A glutamate near the end of a helix marked the binding site on this target, a bacterial DUF1858 domain-containing protein, and the binder was a nanobody (VHH). All structures and judgments of binding here came from computation, not measurement.

Target sequence: MKLPITGDTLIEDVVRAYPKSVSVFLEFGIRAIVCGDVIWGTIKDEAERVGADLEKLLEALNKLTEERQIPTI

Starting nanobody, numbered sequentially along its chain: QVKLEESGGGLVQAGGSLRLSCAASERTDSIINSAWFRQAPGAEREFVAVIGWEYGATYYADSVKGRFTISRDNAKVTVYLQMNNLKREDTAVYFCAVTSDLQIQRDERAFDYWGQGTQVTVSS

That glutamate, Glu27, formed hydrogen bonds with the nanobody's CDR2 backbone from Glu54 to Ala57. Tyr55 and Tyr59 of the same loop lay against the target on either side, while Gln103 and Ile104 of CDR3 met the target's Leu26, Glu27 and Arg31. Each trial mutated the baseline, the best design up to that point.

## Trial 1: CDR2 and CDR3 together

Valine in place of Gly52, serine in place of Tyr59, leucine in place of Ile104 and glycine in place of Arg106 made a poorer predicted binder. No reliable complex emerged. Serine lacked the ring that had covered the target's Phe28, Gly51 and Ala52, but blame could not be assigned among the mutations.

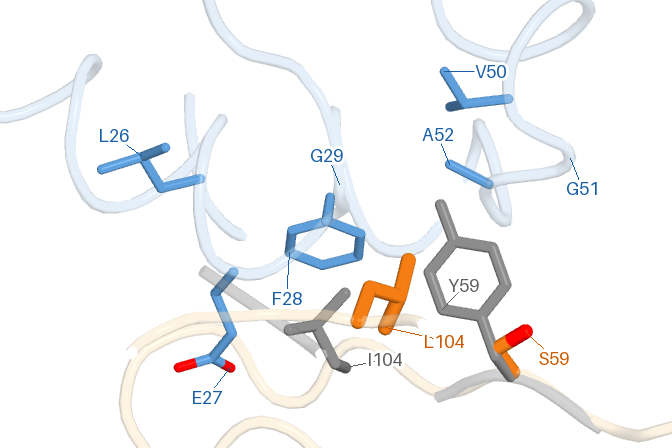
Ser59 and Leu104, overlaid on the baseline pose near the target's Leu26, Glu27 and Phe28, with old side chains gray, new ones orange and target residues blue. Throughout, dashed lines are the polar contacts of just the one model drawn; the text follows the consensus of the predictions, so the two can differ.

## Trial 2: Position 104

With proline in place of Ile104, predicted affinity fell. Isoleucine had packed against the target's Glu27 and made a main-chain hydrogen bond with the Leu26 backbone. Proline has no amide hydrogen to donate, a possible explanation, although the variant's placement was too uncertain to tell.

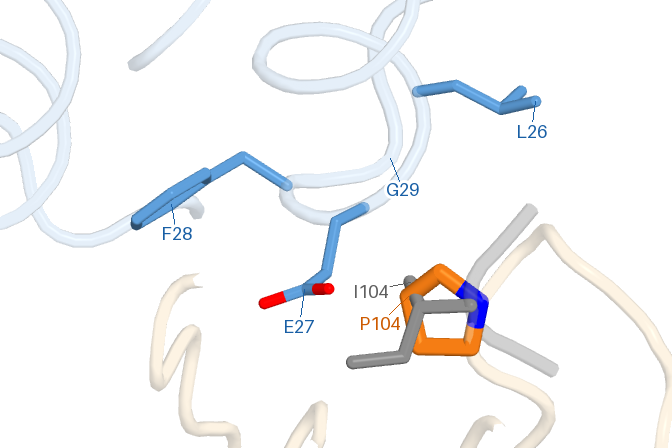
Proline in place of Ile104, beside target residues Leu26 to Gly29.

## Trial 3: Position 55

Lysine in place of Tyr55 was computed to be unfavorable. The tyrosine had hydrogen-bonded to the target's Ser23 and rested on Ser23, Val24, Glu27 and Ala60. A flexible, charged chain probably covered this patch poorly, and the model found no dependable binding mode.

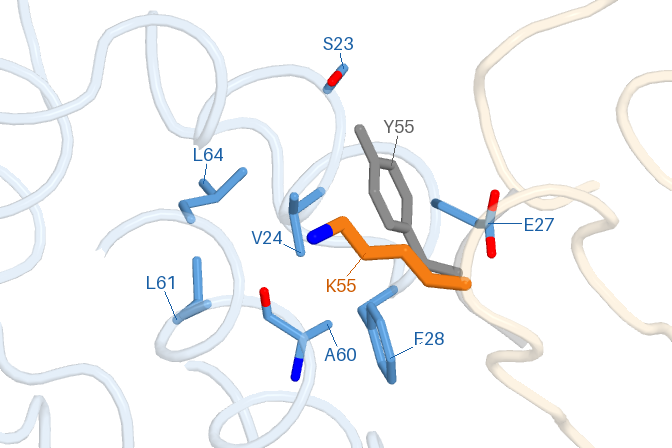
Lysine in place of Tyr55, overlaid on the baseline pose near the target's Ser23, Val24 and Glu27.

## Trial 4: Position 59

Predicted affinity increased with phenylalanine in place of Tyr59, and this became the baseline. The ring still covered the target's Phe28, Gly51 and Ala52, but the hydrogen bond to the Phe28 backbone was gone. That bond may not have repaid the cost of stripping water from the hydroxyl. The binder's Tyr55 also shifted its packing from Ser23 to Phe28.

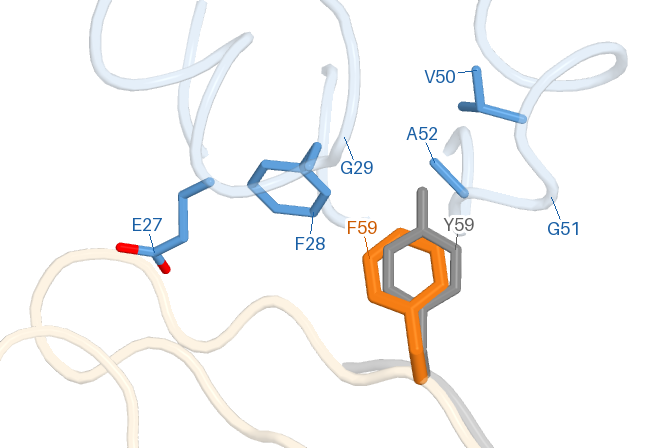
Phenylalanine in place of Tyr59, with the target's Phe28, Gly51 and Ala52.

## Trial 5: Position 54

Leucine in place of Glu54 was predicted to be tolerated, with no clear gain, so the baseline stood. Both residues bonded to the target's Glu27 through their backbone, which likely explained why the side chain mattered little. The binder's Tyr55 traded its Phe28 contact for Ser23.

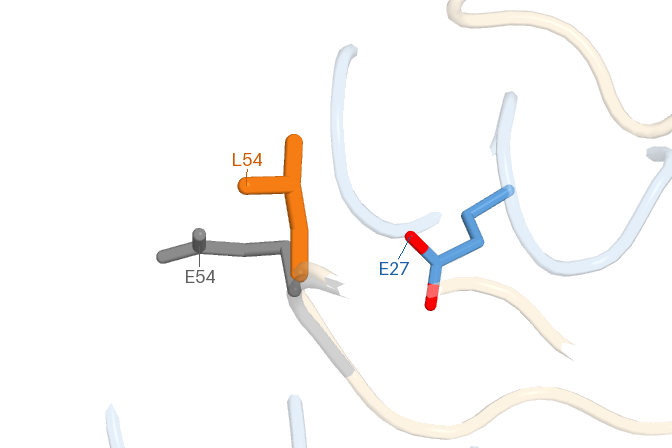
Leucine in place of Glu54, next to the target's Glu27.

## Trial 6: Position 104 alongside Phe59

On the Phe59 baseline, proline in place of Ile104 gave a poorer predicted binder. Proline reached the target's Gly29 but gave up the Leu26 hydrogen bond and the Glu27 packing. The binder's Leu102 settled on Leu26, while Tyr55 left Phe28. The new contacts apparently did not cover the losses.

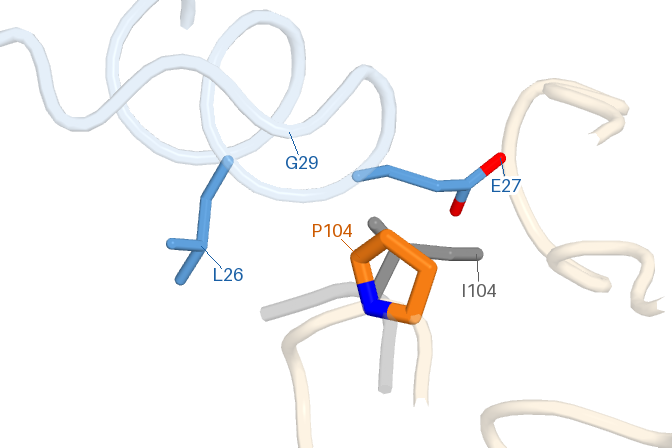
Proline in place of Ile104, with the target's Leu26, Glu27 and Gly29.

## Trial 7: Positions 55, 57, 59 and 104

Leucine in place of Tyr55, isoleucine in place of Ala57, aspartate in place of Phe59 and tyrosine in place of Ile104 were together predicted to be highly damaging. The variant could not be placed reliably. Both CDR2 rings that touched the target's Phe28 had gone, and one had become a charge facing a nonpolar patch, though no single cause was isolated.

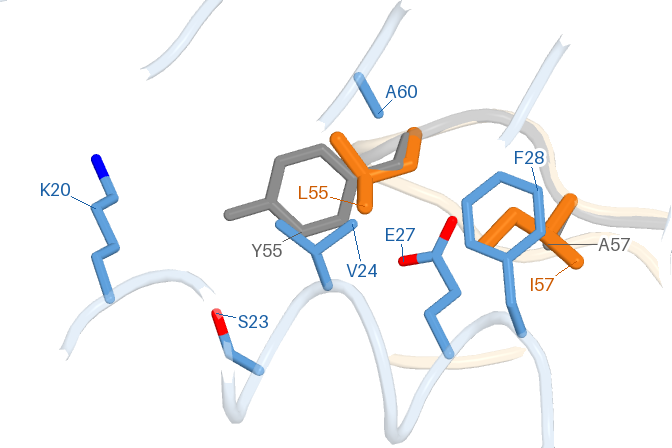
Leu55 and Ile57, overlaid on the baseline pose near the target's Val24, Glu27 and Phe28.

## Trial 8: Position 55

Predicted affinity fell sharply with asparagine in place of Tyr55, and no trustworthy complex formed. Asparagine can make hydrogen bonds, but was probably too short and polar to replace a ring spanning the target's Val24, Glu27, Phe28 and Ala60.

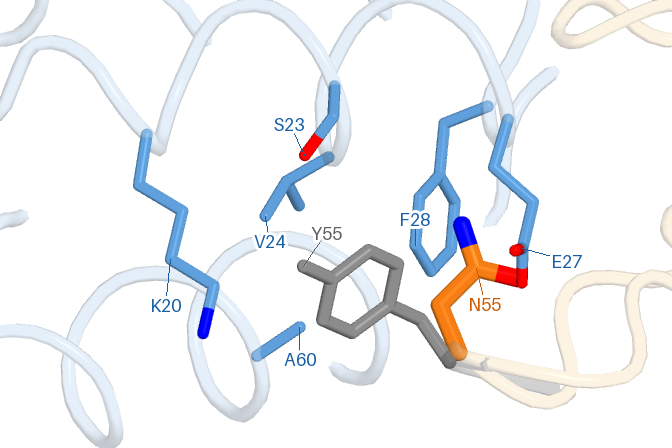
Asparagine in place of Tyr55, overlaid on the baseline pose near the target's Ser23, Val24 and Phe28.

## Trial 9: Position 59

Valine in place of Phe59 made a much poorer predicted binder, with no settled orientation. Nonpolar character alone seemed insufficient, since a short, branched side chain could hardly span the target's Phe28, Gly51 and Ala52 as the ring had.

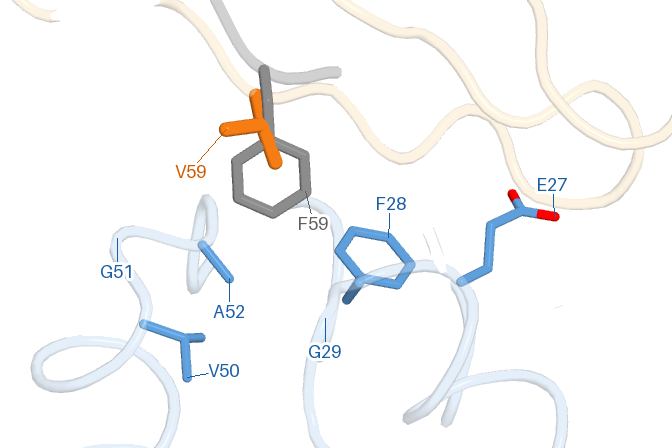
Valine in place of Phe59, with the target's Phe28, Gly51 and Ala52.

## Trial 10: Position 55

Aspartate in place of Tyr55 was computed to be strongly unfavorable, and the binding mode became uncertain. A negative charge near the target's Glu27 may have hurt, but lysine and asparagine had also fared badly, pointing to the missing tyrosine as the shared cause.

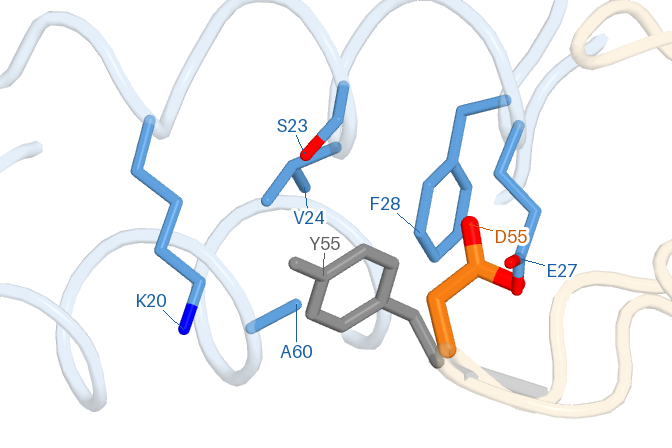
Aspartate in place of Tyr55, overlaid on the baseline pose near the target's Ser23, Val24 and Glu27.

## Trial 11: All three CDRs

Lysine in place of Ile32, leucine in place of Glu54, and prolines in place of Leu102 and Ile104 were together predicted to be advantageous, and all were carried forward. Pro102 packed on the target's Leu26, which leucine had only grazed. Pro104 lost the Leu26 hydrogen bond but lay against both Glu27 and Gly29. Lys32, in CDR1, brushed Glu27, Leu54 kept its backbone bond, and Tyr55 left Phe28.

Pro104 had lowered predicted affinity on its own, so context mattered. The paired prolines may have stiffened CDR3 in a suitable shape, but no one mutation could be credited.

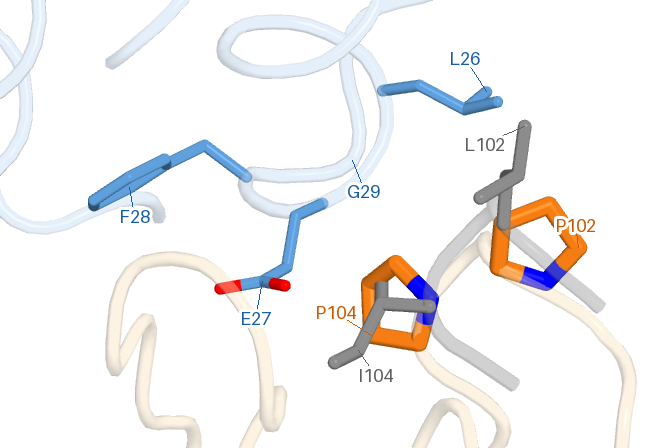
Prolines in place of Leu102 and Ile104, with target residues Leu26 to Gly29.

## Trial 12: Position 59

With threonine in place of Phe59, predicted affinity decreased. Threonine made no lasting contact with the target, leaving the Phe28 patch without its ring. A new hydrogen bond from the binder's Trp53 backbone to Glu27 evidently did not compensate.

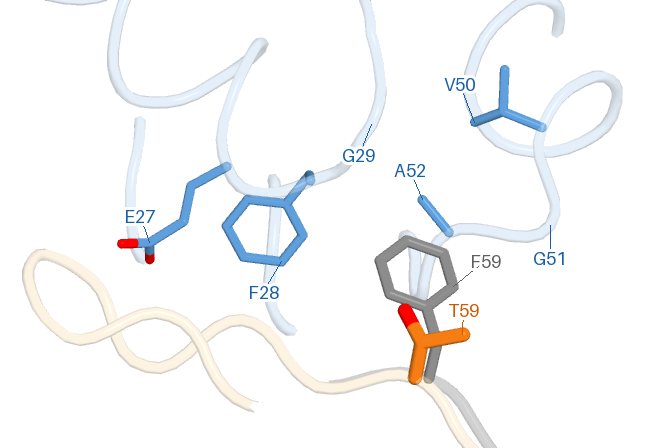
Threonine in place of Phe59, with the target's Phe28, Gly51 and Ala52.

## Trial 13: Position 102

Valine in place of Pro102 was computed to be unfavorable. It kept the packing on the target's Leu26 and added Glu27, so contacts did not explain the result. Proline's restraint on the loop may have been what counted.

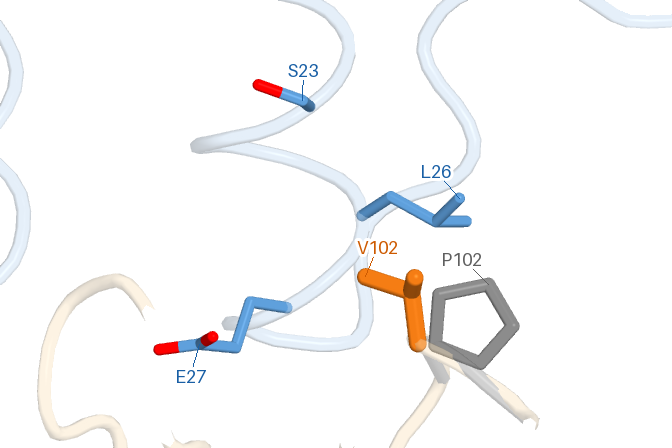
Valine in place of Pro102, with the target's Ser23, Leu26 and Glu27.

## Trial 14: Position 103

Predicted affinity rose with tyrosine in place of Gln103, giving a new baseline. Tyrosine retained the contacts with the target's Leu26 and Arg31 and extended onto Gly29. A flat ring can lie close over glycine and along an arginine side chain, which plausibly accounted for the gain.

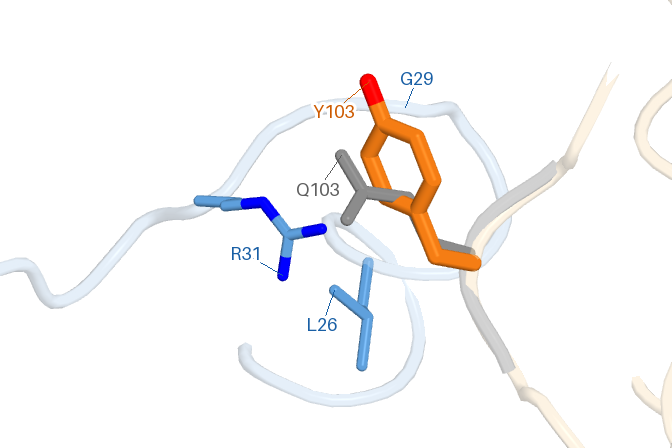
Tyrosine in place of Gln103, with the target's Leu26, Gly29 and Arg31.

## Trial 15: Position 59

Tyrosine in place of Phe59 made a poorer predicted binder. The hydrogen bond to the target's Phe28 backbone returned, and the ring touched the same residues. As in trial 4, the hydroxyl appeared to cost more than its bond supplied.

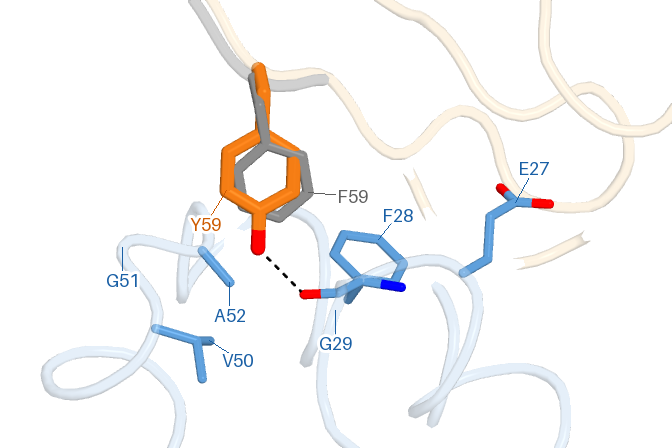
Tyrosine in place of Phe59, with the target's Phe28, Gly51 and Ala52.

## Trial 16: Positions 52, 57, 59 and 103

Predicted affinity fell steeply with serine in place of Gly52, valine in place of Ala57, isoleucine in place of Phe59 and arginine in place of Tyr103. No credible complex was obtained. Lost rings, crowding near the target's Glu27 and repulsion from its Arg31 were all possible causes that could not be separated.

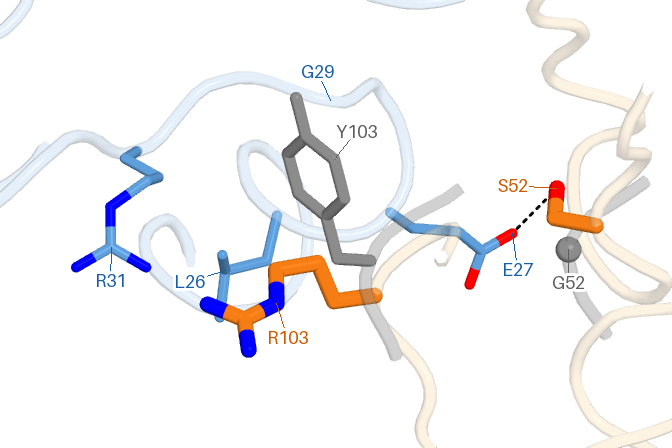
Arg103 and Ser52, with the target's Leu26, Glu27, Gly29 and Arg31.

## Trial 17: Position 52

Leucine in place of Gly52 was predicted to be severely damaging. Glycine had scarcely touched the target's Glu27, whereas leucine pressed against it. The added bulk may have crowded the glutamate or strained the CDR2 backbone that held it.

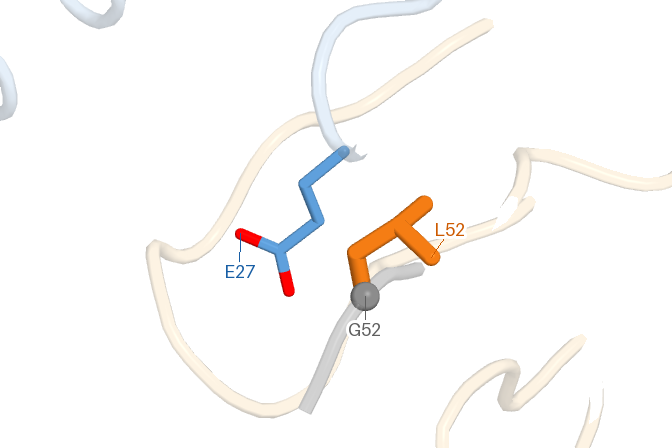
Leucine in place of Gly52, next to the target's Glu27.

## Trial 18: Positions 32, 57, 59 and 104

Tyrosine in place of Lys32, serine in place of Ala57, tyrosine in place of Phe59 and isoleucine in place of Pro104 produced a far poorer predicted binder, with no dependable placement. Only Tyr59 had been tested alone on this baseline, with a smaller penalty, so the other mutations, all at positions touching the target's Glu27, probably added to the loss.

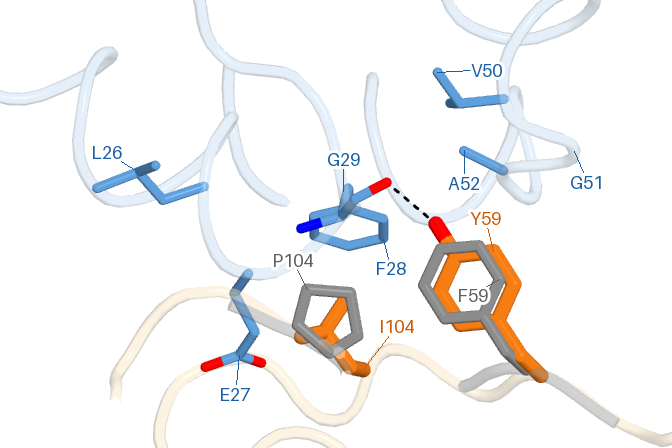
Tyr59 and Ile104, with the target's Leu26, Glu27, Phe28 and Gly29.

## The final design

The baseline from trial 14 was the best overall, a far better predicted binder than the start, with a confidently modelled interface. It carried Lys32, Leu54, Phe59, Pro102, Tyr103 and Pro104.

Final sequence: QVKLEESGGGLVQAGGSLRLSCAASERTDSIKNSAWFRQAPGAEREFVAVIGWLYGATFYADSVKGRFTISRDNAKVTVYLQMNNLKREDTAVYFCAVTSDPYPQRDERAFDYWGQGTQVTVSS

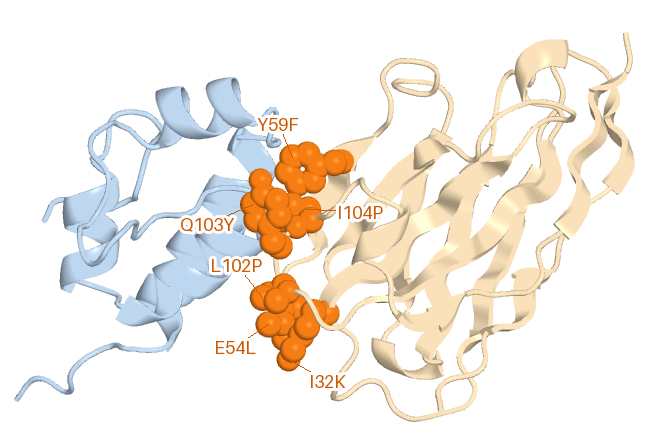
The final complex, with the target pale blue, the nanobody pale orange and side chains differing from the start as orange spheres.

## What the target wanted

The predictions favored a binder that held the target's Glu27 with the backbone of positions 54 to 57 and set aromatic rings around it. These were Tyr55 against the target's Ser23 and Val24, Phe59 over Phe28, Gly51 and Ala52, and Tyr103 across Leu26, Gly29 and Arg31. Binder position 54 accepted glutamate or leucine, and position 57 remained alanine, though it was never varied alone. Proline was preferred to valine at 102, while proline at 104 appeared in a better predicted binder only alongside other mutations.

The predictions argued against bulk at binder position 52, lysine, asparagine or aspartate at 55, and a small side chain or an added hydroxyl at 59. An extra contact or hydrogen bond did not by itself raise predicted affinity.